# Designing a minibinder against an oxidized purine nucleoside triphosphate hydrolase

A loop tryptophan is the most distinctive feature of this site: a large aromatic side chain that residues from both contacting helices of the binder reach. The target is the oxidized purine nucleoside triphosphate hydrolase from Parcubacteria group, and the binder is a 63-residue minibinder. All structures and outcomes here are computed, none measured; whether any design binds is unknown.

Target sequence: MQRSAYVCPLRGESVLLGQNRDGGAAGKWSACGGKVNKNEWVVAAARRELREESSLEVDEKHLVPSALVTTYRGSAAYYRLYIFTVKQWIGEPTDTSEMYNHQWFPFSQVPLKMMRPSDRQWLPLVLAGETFAADIYLDEDGEAVREIKKYRPMRFRNEFA

Starting design: MSPLKKRIIDILEDEMQEVVDGEAEELMLYAPAYSPEEQAEIIAGYKKRYRELKAILEEVKAL

The predicted pose of the binder on its target:
Amino acid sequence: MQRSAYVCPLRGESVLLGQNRDGGAAGKWSACGGKVNKNEWVVAAARRELREESSLEVDEKHLVPSALVTTYRGSAAYYRLYIFTVKQWIGEPTDTSEMYNHQWFPFSQVPLKMMRPSDRQWLPLVLAGETFAADIYLDEDGEAVREIKKYRPMRFRNEFA
Amino acid sequence: MSPLKKRIIDILEDEMQEVVDGEAEELMLYAPAYSPEEQAEIIAGYKKRYRELKAILEEVKAL
Repeated sequence: MQRSAYVCPLRGESVLLGQNRDGGAAGKWSACGGKVNKNEWVVAAARRELREESSLEVDEKHLVPSALVTTYRGSAAYYRLYIFTVKQWIGEPTDTSEMYNHQWFPFSQVPLKMMRPSDRQWLPLVLAGETFAADIYLDEDGEAVREIKKYRPMRFRNEFA
Repeated sequence: MSPLKKRIIDILEDEMQEVVDGEAEELMLYAPAYSPEEQAEIIAGYKKRYRELKAILEEVKAL
């Protein structure tokens, strides 16, 4: 299962999104993010990916944990997404080697039809100010969402002991 | 490198990864329950454990 960190910069009621240059999501809009490296702290990965994909620099303390999303293909966990929001940064968005055409979208105008199927499910909830965990069940090819189960984050770590 | 030394290194590296993964999970699953101060203490605890394991790992590698 791959672990990835994503960052949604927020300015008023707008979110920064960019278009992916390549890979399976080429041309689709997304938040800045990518793989958490071996032995990399998740907040450090979030900061690094935001810088690499948008040129924005953040202080790690300003990254707000907002959602934990697990995607499934069949019964197998496929990706685990650590999703942050941020309201403070240095710099302005620029095209990078990974992402281009960064735009501020009003929350009501985010281009959901041009985003990954799983992103269509969690992004509106994050923009509504929810803090949550979710399981998103995709078809075998990752093209369609079959089901979403949303949870409040657990209050106590030992609930599963 | 002896088979025993290799096994010890593998165990330590796996434990260090579990510390990093555990911090990420705790940060995301329990964040609403914590004040900023409590969150910082939890993060510091994971980082302290990581540093302790890394120090042991470096000693073992030097054997």

The tryptophan is target W41. In the starting model, binder V20 and E23 on helix 1 and Y46, K47 and Y50 on helix 2 all contact it. Beside it, binder Q17 hydrogen-bonds to the backbone of target N39. Further along helix 1, binder D21 and E25 form salt bridges with target R3 and R80, and L27 and M28 cover a greasy strand patch that includes target P65, L68 and F84. At the far end, binder Y30 lies against target M154 to R157, and E26 pairs with R157.

Each candidate below is compared with the reference, the best design so far. The starting design is the first reference.

## 1. E13Q

The edit swaps a negative side chain for a neutral one of similar size, early in helix 1. The candidate is predicted to bind more weakly, so the reference stays. Neither E13 nor Q13 has a steady contact with the target, and the one recorded change is a new contact between binder Y34 and target R157. The contacts do not explain the result.

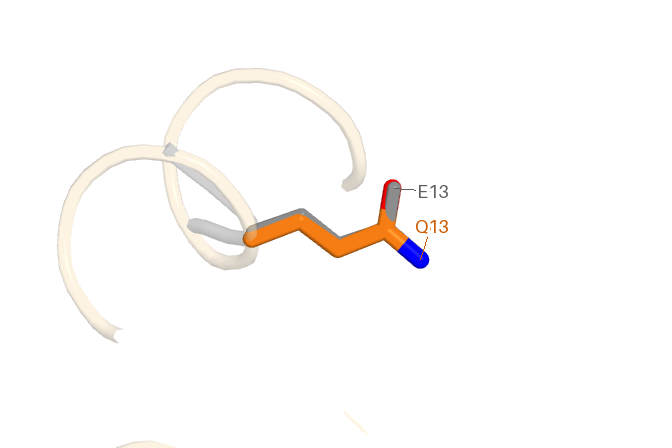
Close-up of E13Q, with the old side chain gray and the new one orange; target residues would be blue, but none is close enough to be drawn. The close-ups each come from a single predicted structure, whose polar contacts are dashed; a bond that most other predictions lack is treated as absent in the text.

## 2. Y50I

On helix 2, this edit replaces an aromatic side chain with a smaller aliphatic one. The candidate comes out far behind in the prediction and is not carried forward. Binder Y50 rests against target W41 in the reference; with I50 the model no longer gives a placement that can be trusted, so no new contacts can be read. Losing the aromatic ring opposite a tryptophan is a likely reason.

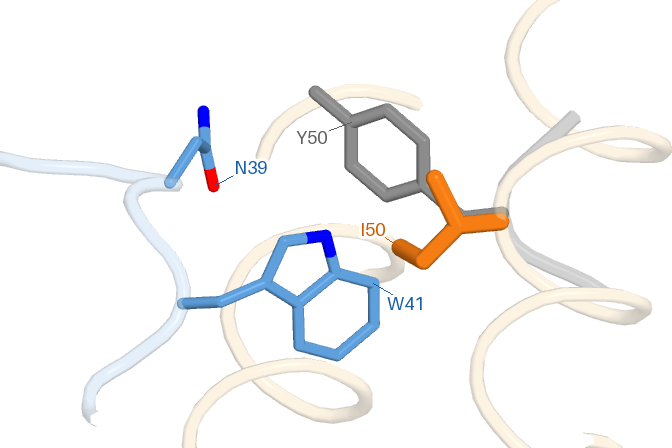
Close-up of Y50I, with target N39 and W41.

## 3. Y30K

Here a tyrosine near the end of helix 1 becomes a lysine. It is predicted to bind much more weakly, and the reference is unchanged. Binder Y30 touches target M154, R155, F156 and R157 and hydrogen-bonds to the backbone of F156 and R157. K30 keeps only the contact with R155. The lysine probably suits this stretch poorly because it brings a positive charge to a place with two arginines and gives up the ring.

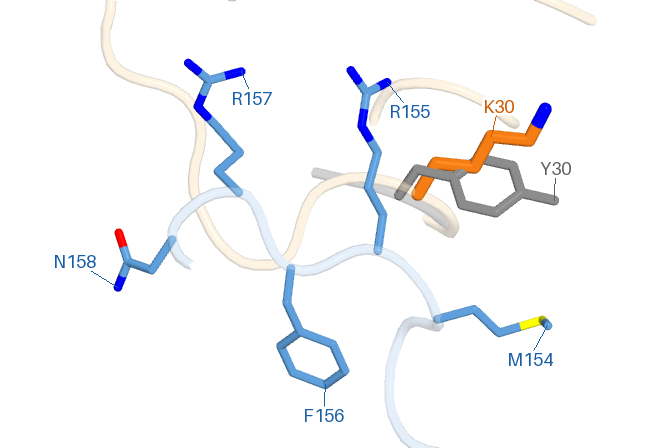
Close-up of Y30K, with target M154, R155, F156, R157 and N158.

## 4. Y46F

This edit removes only the hydroxyl of a helix 2 tyrosine. In the prediction the candidate falls behind, and the starting design remains the reference. Both Y46 and F46 contact target W41, so the aromatic contact survives. Elsewhere, binder E25 no longer lies against target R80. The hydroxyl may matter here, but no recorded contact of its own shows how.

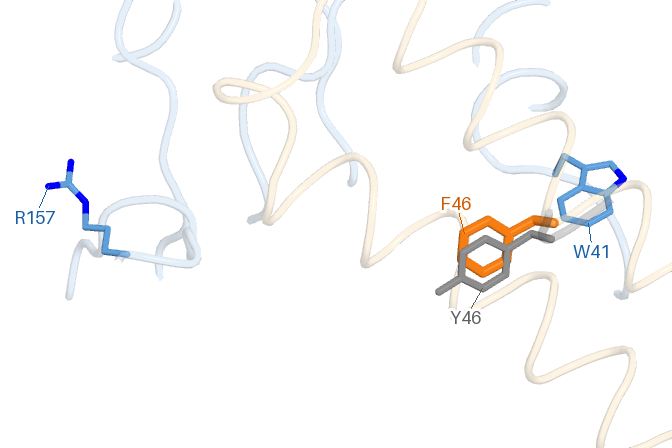
Close-up of Y46F, with target W41 and R157.

## 5. M28F

In the middle of helix 1, a flexible methionine becomes a phenylalanine. The candidate comes out ahead in the prediction and becomes the new reference. Binder M28 already touches target P65, L68, Y82, I83 and F84; F28 keeps all five and adds A67. Binder Q17 also gains a hydrogen bond from its own backbone to N39, while E25 loses its contact with R80 and P32 its contact with T131. The likely gain is a broader nonpolar, aromatic surface against a largely nonpolar patch.

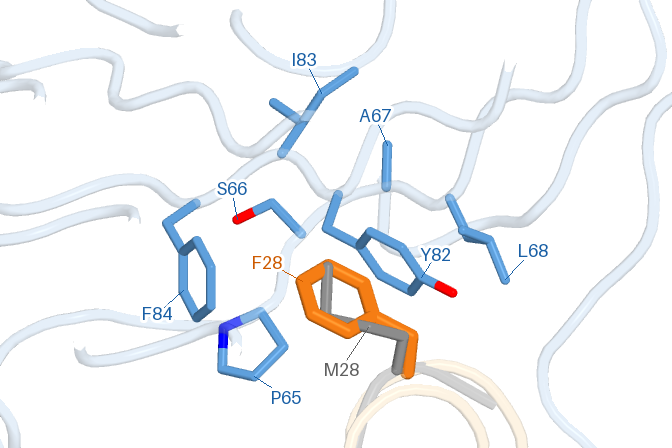
Close-up of M28F, with target P65, S66, A67, L68, Y82, I83 and F84.

## 6. A33F

With F28 in place, this edit puts a large ring where helix 1 has a small alanine. The result is a weaker predicted binder, and the reference holds. Binder A33 touches target R155 and hydrogen-bonds to it through its backbone. F33 reaches P153 and M154 as well as R155, but that backbone hydrogen bond disappears, and binder Y34 loses R155 too. The added bulk may be what disturbs this end of the helix, so more contacts at one position do not guarantee a better candidate.

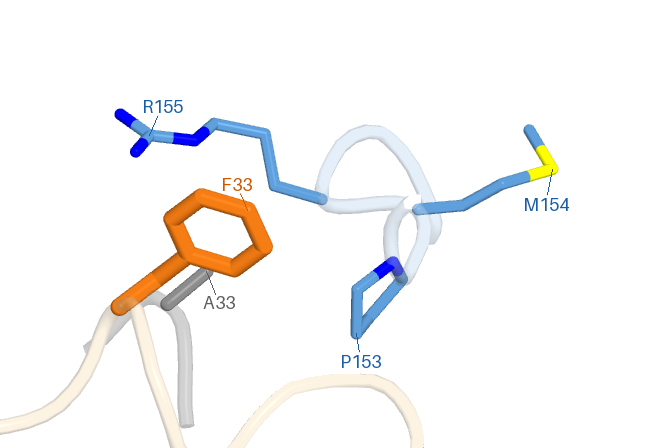
Close-up of A33F, with target P153, M154 and R155.

## 7. M16I

The edit exchanges one nonpolar side chain for another near the start of helix 1. The candidate is predicted to bind more weakly and is set aside. Binder M16 makes only marginal contact with target N39, whereas I16 rests against it more fully, and Y50 gains a hydrogen bond to the backbone of N39. Against that, E25 loses its hydrogen bond to Y82, and A33 loses its backbone hydrogen bond to R155. Those distant losses may outweigh the local gain.

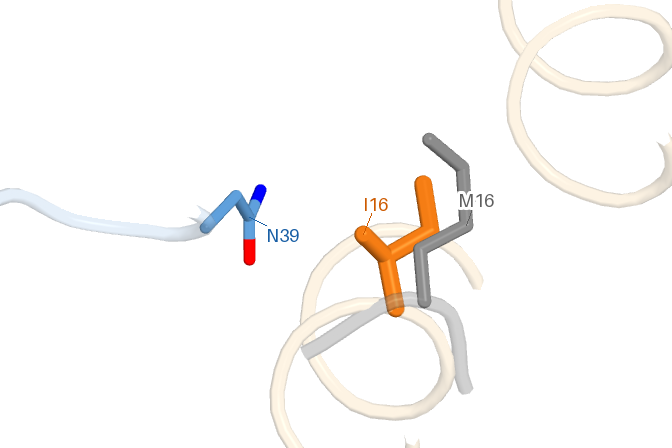
Close-up of M16I, with target N39.

## 8. Y50T

Position 50 returns, this time with a small polar threonine. The candidate lands far behind in the prediction, leaving the reference as it was. T50 still contacts target W41, as Y50 does, but it has no ring and much less surface to offer. Binder L29 also loses target L68, and A33 loses its contacts with R155. As with Y50I, the missing aromatic ring is the simplest explanation.

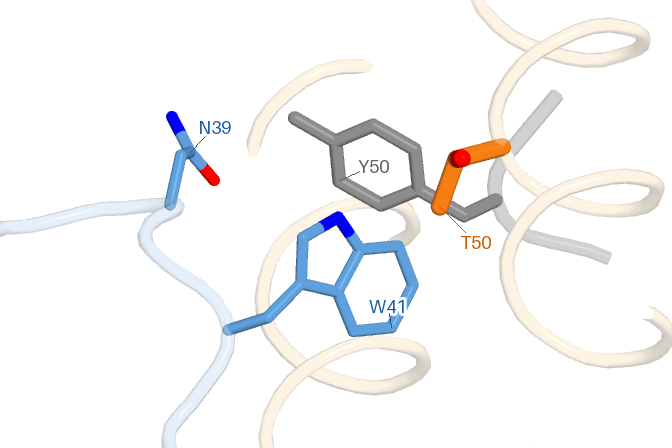
Close-up of Y50T, with target N39 and W41.

## 9. E26K

This edit reverses the charge of a helix 1 residue. Predicted binding is weaker, and E26 stays in the reference. Binder E26 forms a salt bridge with target R157; K26 has no steady contact with the target. A positive side chain cannot pair with an arginine and should be repelled by it, which plausibly accounts for the loss. Binder Q17, E25 and A33 also each lose a hydrogen bond.

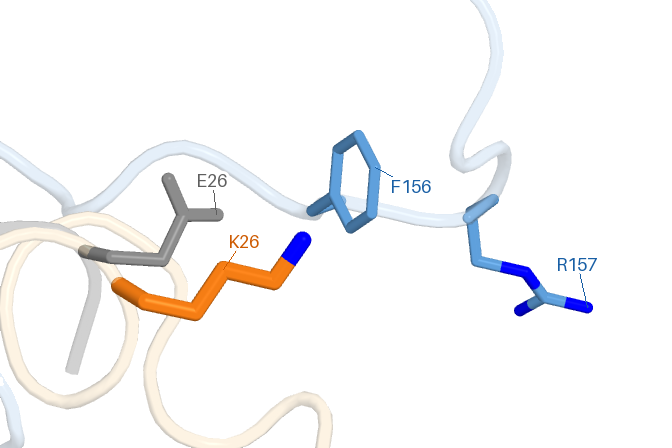
Close-up of E26K, with target F156 and R157.

## 10. Y30W

At position 30, tyrosine now gives way to the larger tryptophan. The candidate comes out behind in the prediction, and the reference does not change. Binder Y30 touches target M154 and F156, and W30 keeps both while adding R157. Nearby, however, A33 and Y34 lose their contacts with R155. An aromatic ring alone is evidently not enough here; the extra size may push on the neighboring residues.

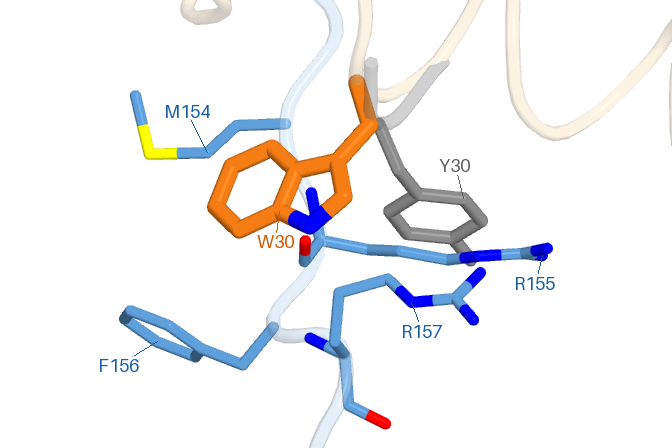
Close-up of Y30W, with target M154, R155, F156 and R157.

## 11. Q17H

A glutamine near the start of helix 1 becomes a histidine. This candidate is predicted to bind more weakly and is not kept. Binder Q17 bonds to target N39 twice, once through its own backbone and once from its side chain to the backbone of N39. H17 keeps a single hydrogen bond to N39. The whole binder also shifts, costing Y30 its contact with M154 and P32 its contact with P153, so the result cannot be pinned on position 17 alone.

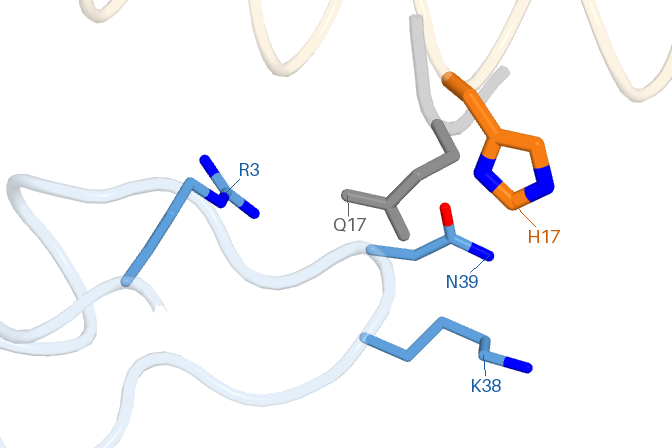
Close-up of Q17H, with target R3, K38 and N39.

## 12. Y46F

The hydroxyl of Y46 is removed again, now with F28 present. The candidate again trails in the prediction, and Y46 is retained. In this reference, binder Y46 makes only light contact with target W41 and R157, and F46 sits more firmly against W41. Yet binder L29 loses L68, and Y30 loses M154. With the same outcome in two backgrounds, the hydroxyl seems useful, though the contacts do not show why.

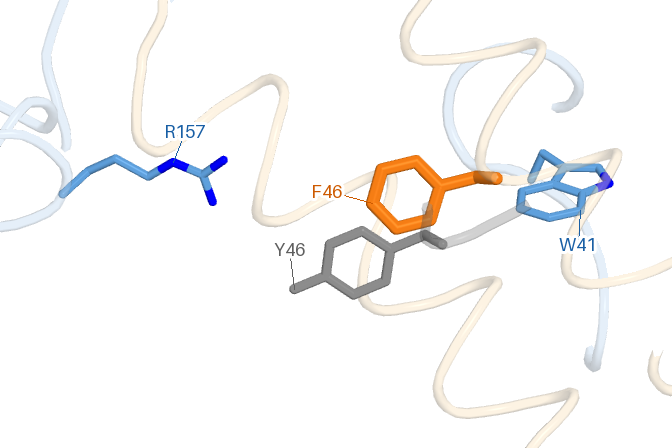
Close-up of Y46F in the later reference, with target W41 and R157.

## 13. E23A

On helix 1, a charged glutamate is cut back to alanine. The candidate is predicted to bind more tightly and becomes the new reference, now carrying both F28 and A23. Binder E23 and A23 both contact target W41, but E23 has no recorded charge partner on the target. A small nonpolar side chain probably suits the tryptophan better than an unpaired negative charge. Binder V20 gains E40 and A31 gains P65, while the backbone hydrogen bonds of Q17 to N39 and A33 to R155 are lost.

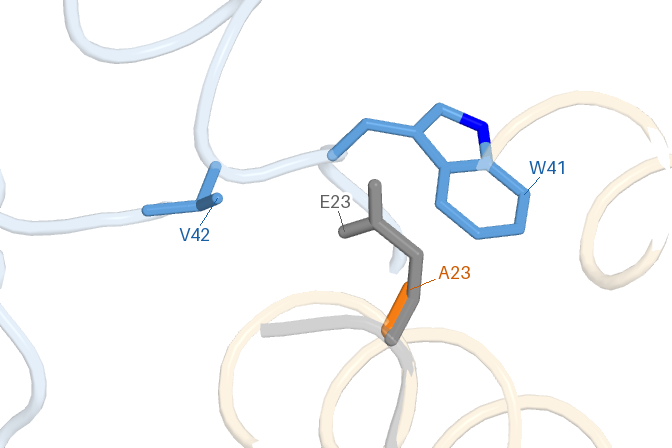
Close-up of E23A, with target W41 and V42.

## 14. Y46M

This edit places a flexible, nonaromatic methionine at position 46. The candidate is predicted to bind more weakly, so Y46 remains. Binder Y46 rests against target W41, while M46 scarcely reaches it, and binder Y50 loses N39. Losing the ring likely weakens the contact with the tryptophan.

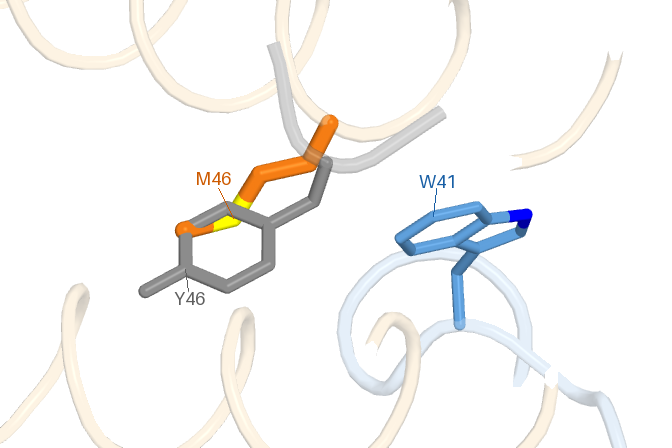
Close-up of Y46M, with target W41.

## 15. Q17R

Position 17 now receives a long, positively charged arginine. It comes out behind in the prediction, and the reference is kept. Binder Q17 hydrogen-bonds to the backbone of target N39; R17 loses that bond and places its charge close to target K38, also positive. Repulsion between like charges is a reasonable explanation.

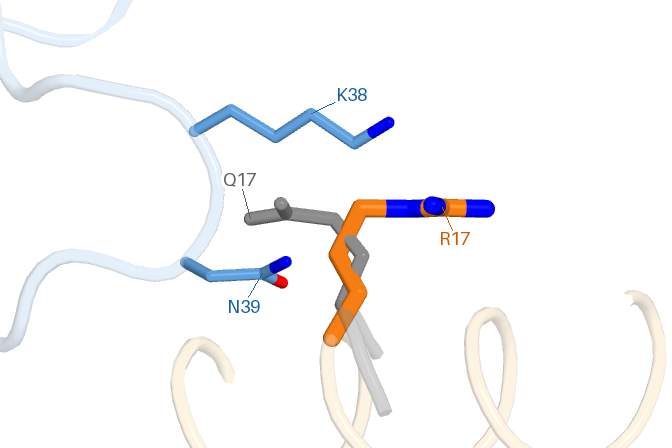
Close-up of Q17R, with target K38 and N39.

## 16. I43Y

On helix 2, an isoleucine is exchanged for a larger tyrosine. The candidate is predicted to be the weaker binder, and I43 stays. Binder I43 touches target V43; Y43 keeps that contact and adds W41. Meanwhile, binder V20 loses E40, E25 loses its contact with Y82, and Q39 loses P65. The larger side chain may disturb contacts around it, even as it gains one of its own.

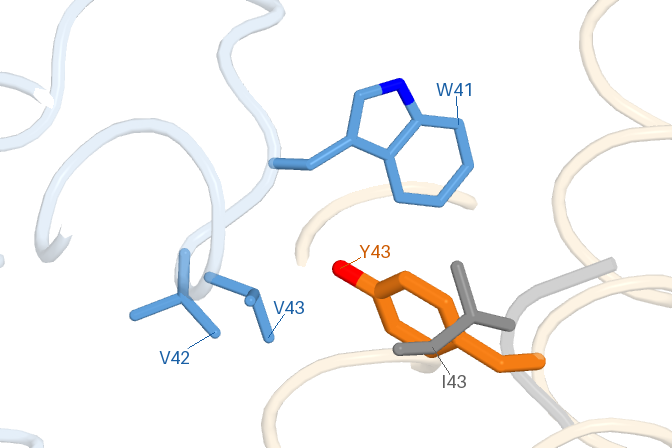
Close-up of I43Y, with target W41, V42 and V43.

## 17. Y50L

Leucine at position 50 keeps a sizeable nonpolar side chain but no ring. The prediction puts this candidate far behind, and Y50 is retained. Binder Y50 contacts target N39 and W41, while L50 holds only W41. Size and greasiness do not appear to replace the aromatic ring.

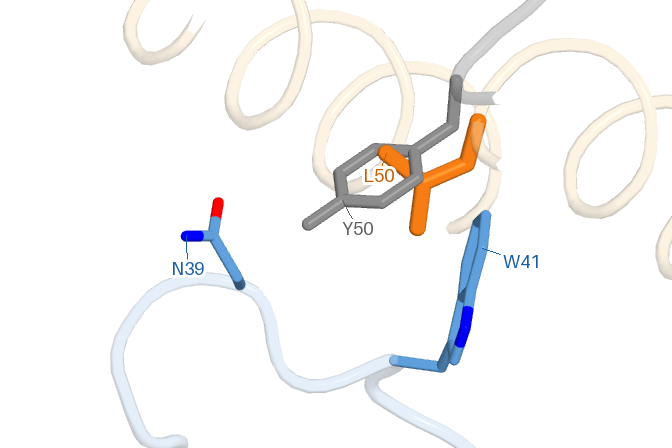
Close-up of Y50L, with target N39 and W41.

## 18. K47M

The last edit replaces a positive lysine on helix 2 with a neutral methionine. It is predicted to bind far more weakly, and the reference stands. Both K47 and M47 contact target W41, so the contact itself is not what disappears. The lost positive charge, which can favor an aromatic ring, is a likely cause.

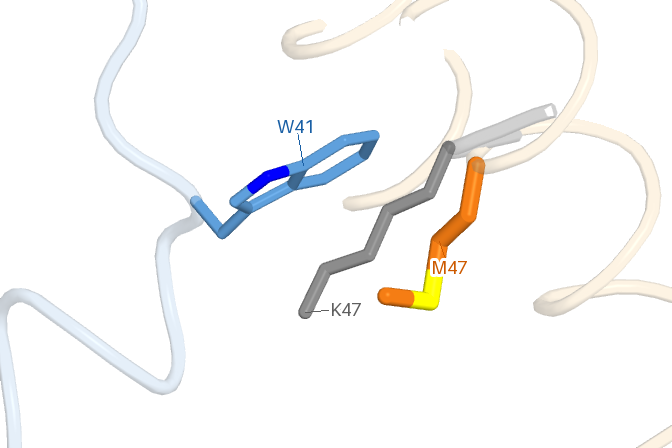
Close-up of K47M, with target W41.

## The final design

The best design by prediction is the starting sequence with M28F and E23A. It is predicted to bind far more tightly than the starting design, and its modelled interface is confident.

Final design: MSPLKKRIIDILEDEMQEVVDGAAEELFLYAPAYSPEEQAEIIAGYKKRYRELKAILEEVKAL

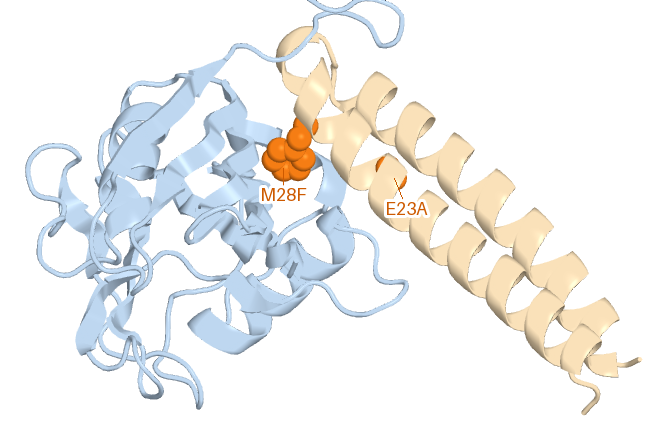
The whole final complex, with the target pale blue, the binder pale orange and the side chains that differ from the start as orange spheres.

## What this target wants from a binder

The predictions favor building around target W41. Position 50 needs tyrosine: isoleucine, threonine and leucine all fall far behind. Position 46 also favors tyrosine over phenylalanine or methionine, and position 47 favors lysine over methionine. On the helix 1 side, alanine is preferred to glutamate at 23.

Against the strand patch from P65 to F84, position 28 favors a broad aromatic side chain, with phenylalanine ahead of methionine. Near N39, position 17 favors a neutral glutamine; histidine and arginine both trail, and positive charge near K38 is best avoided.

At the R155 to R157 end, position 30 favors tyrosine over lysine or tryptophan, position 26 a negative charge, and position 33 a small alanine. The salt bridges from binder D21 and E25 to target R3 and R80 look sensible, but no edit tests them.

Two cautions follow. A larger side chain can gain contacts and still lose overall, as at 30, 33 and 43. And some results, such as E13Q, have no explanation in the contacts, so these preferences remain predictions rather than rules.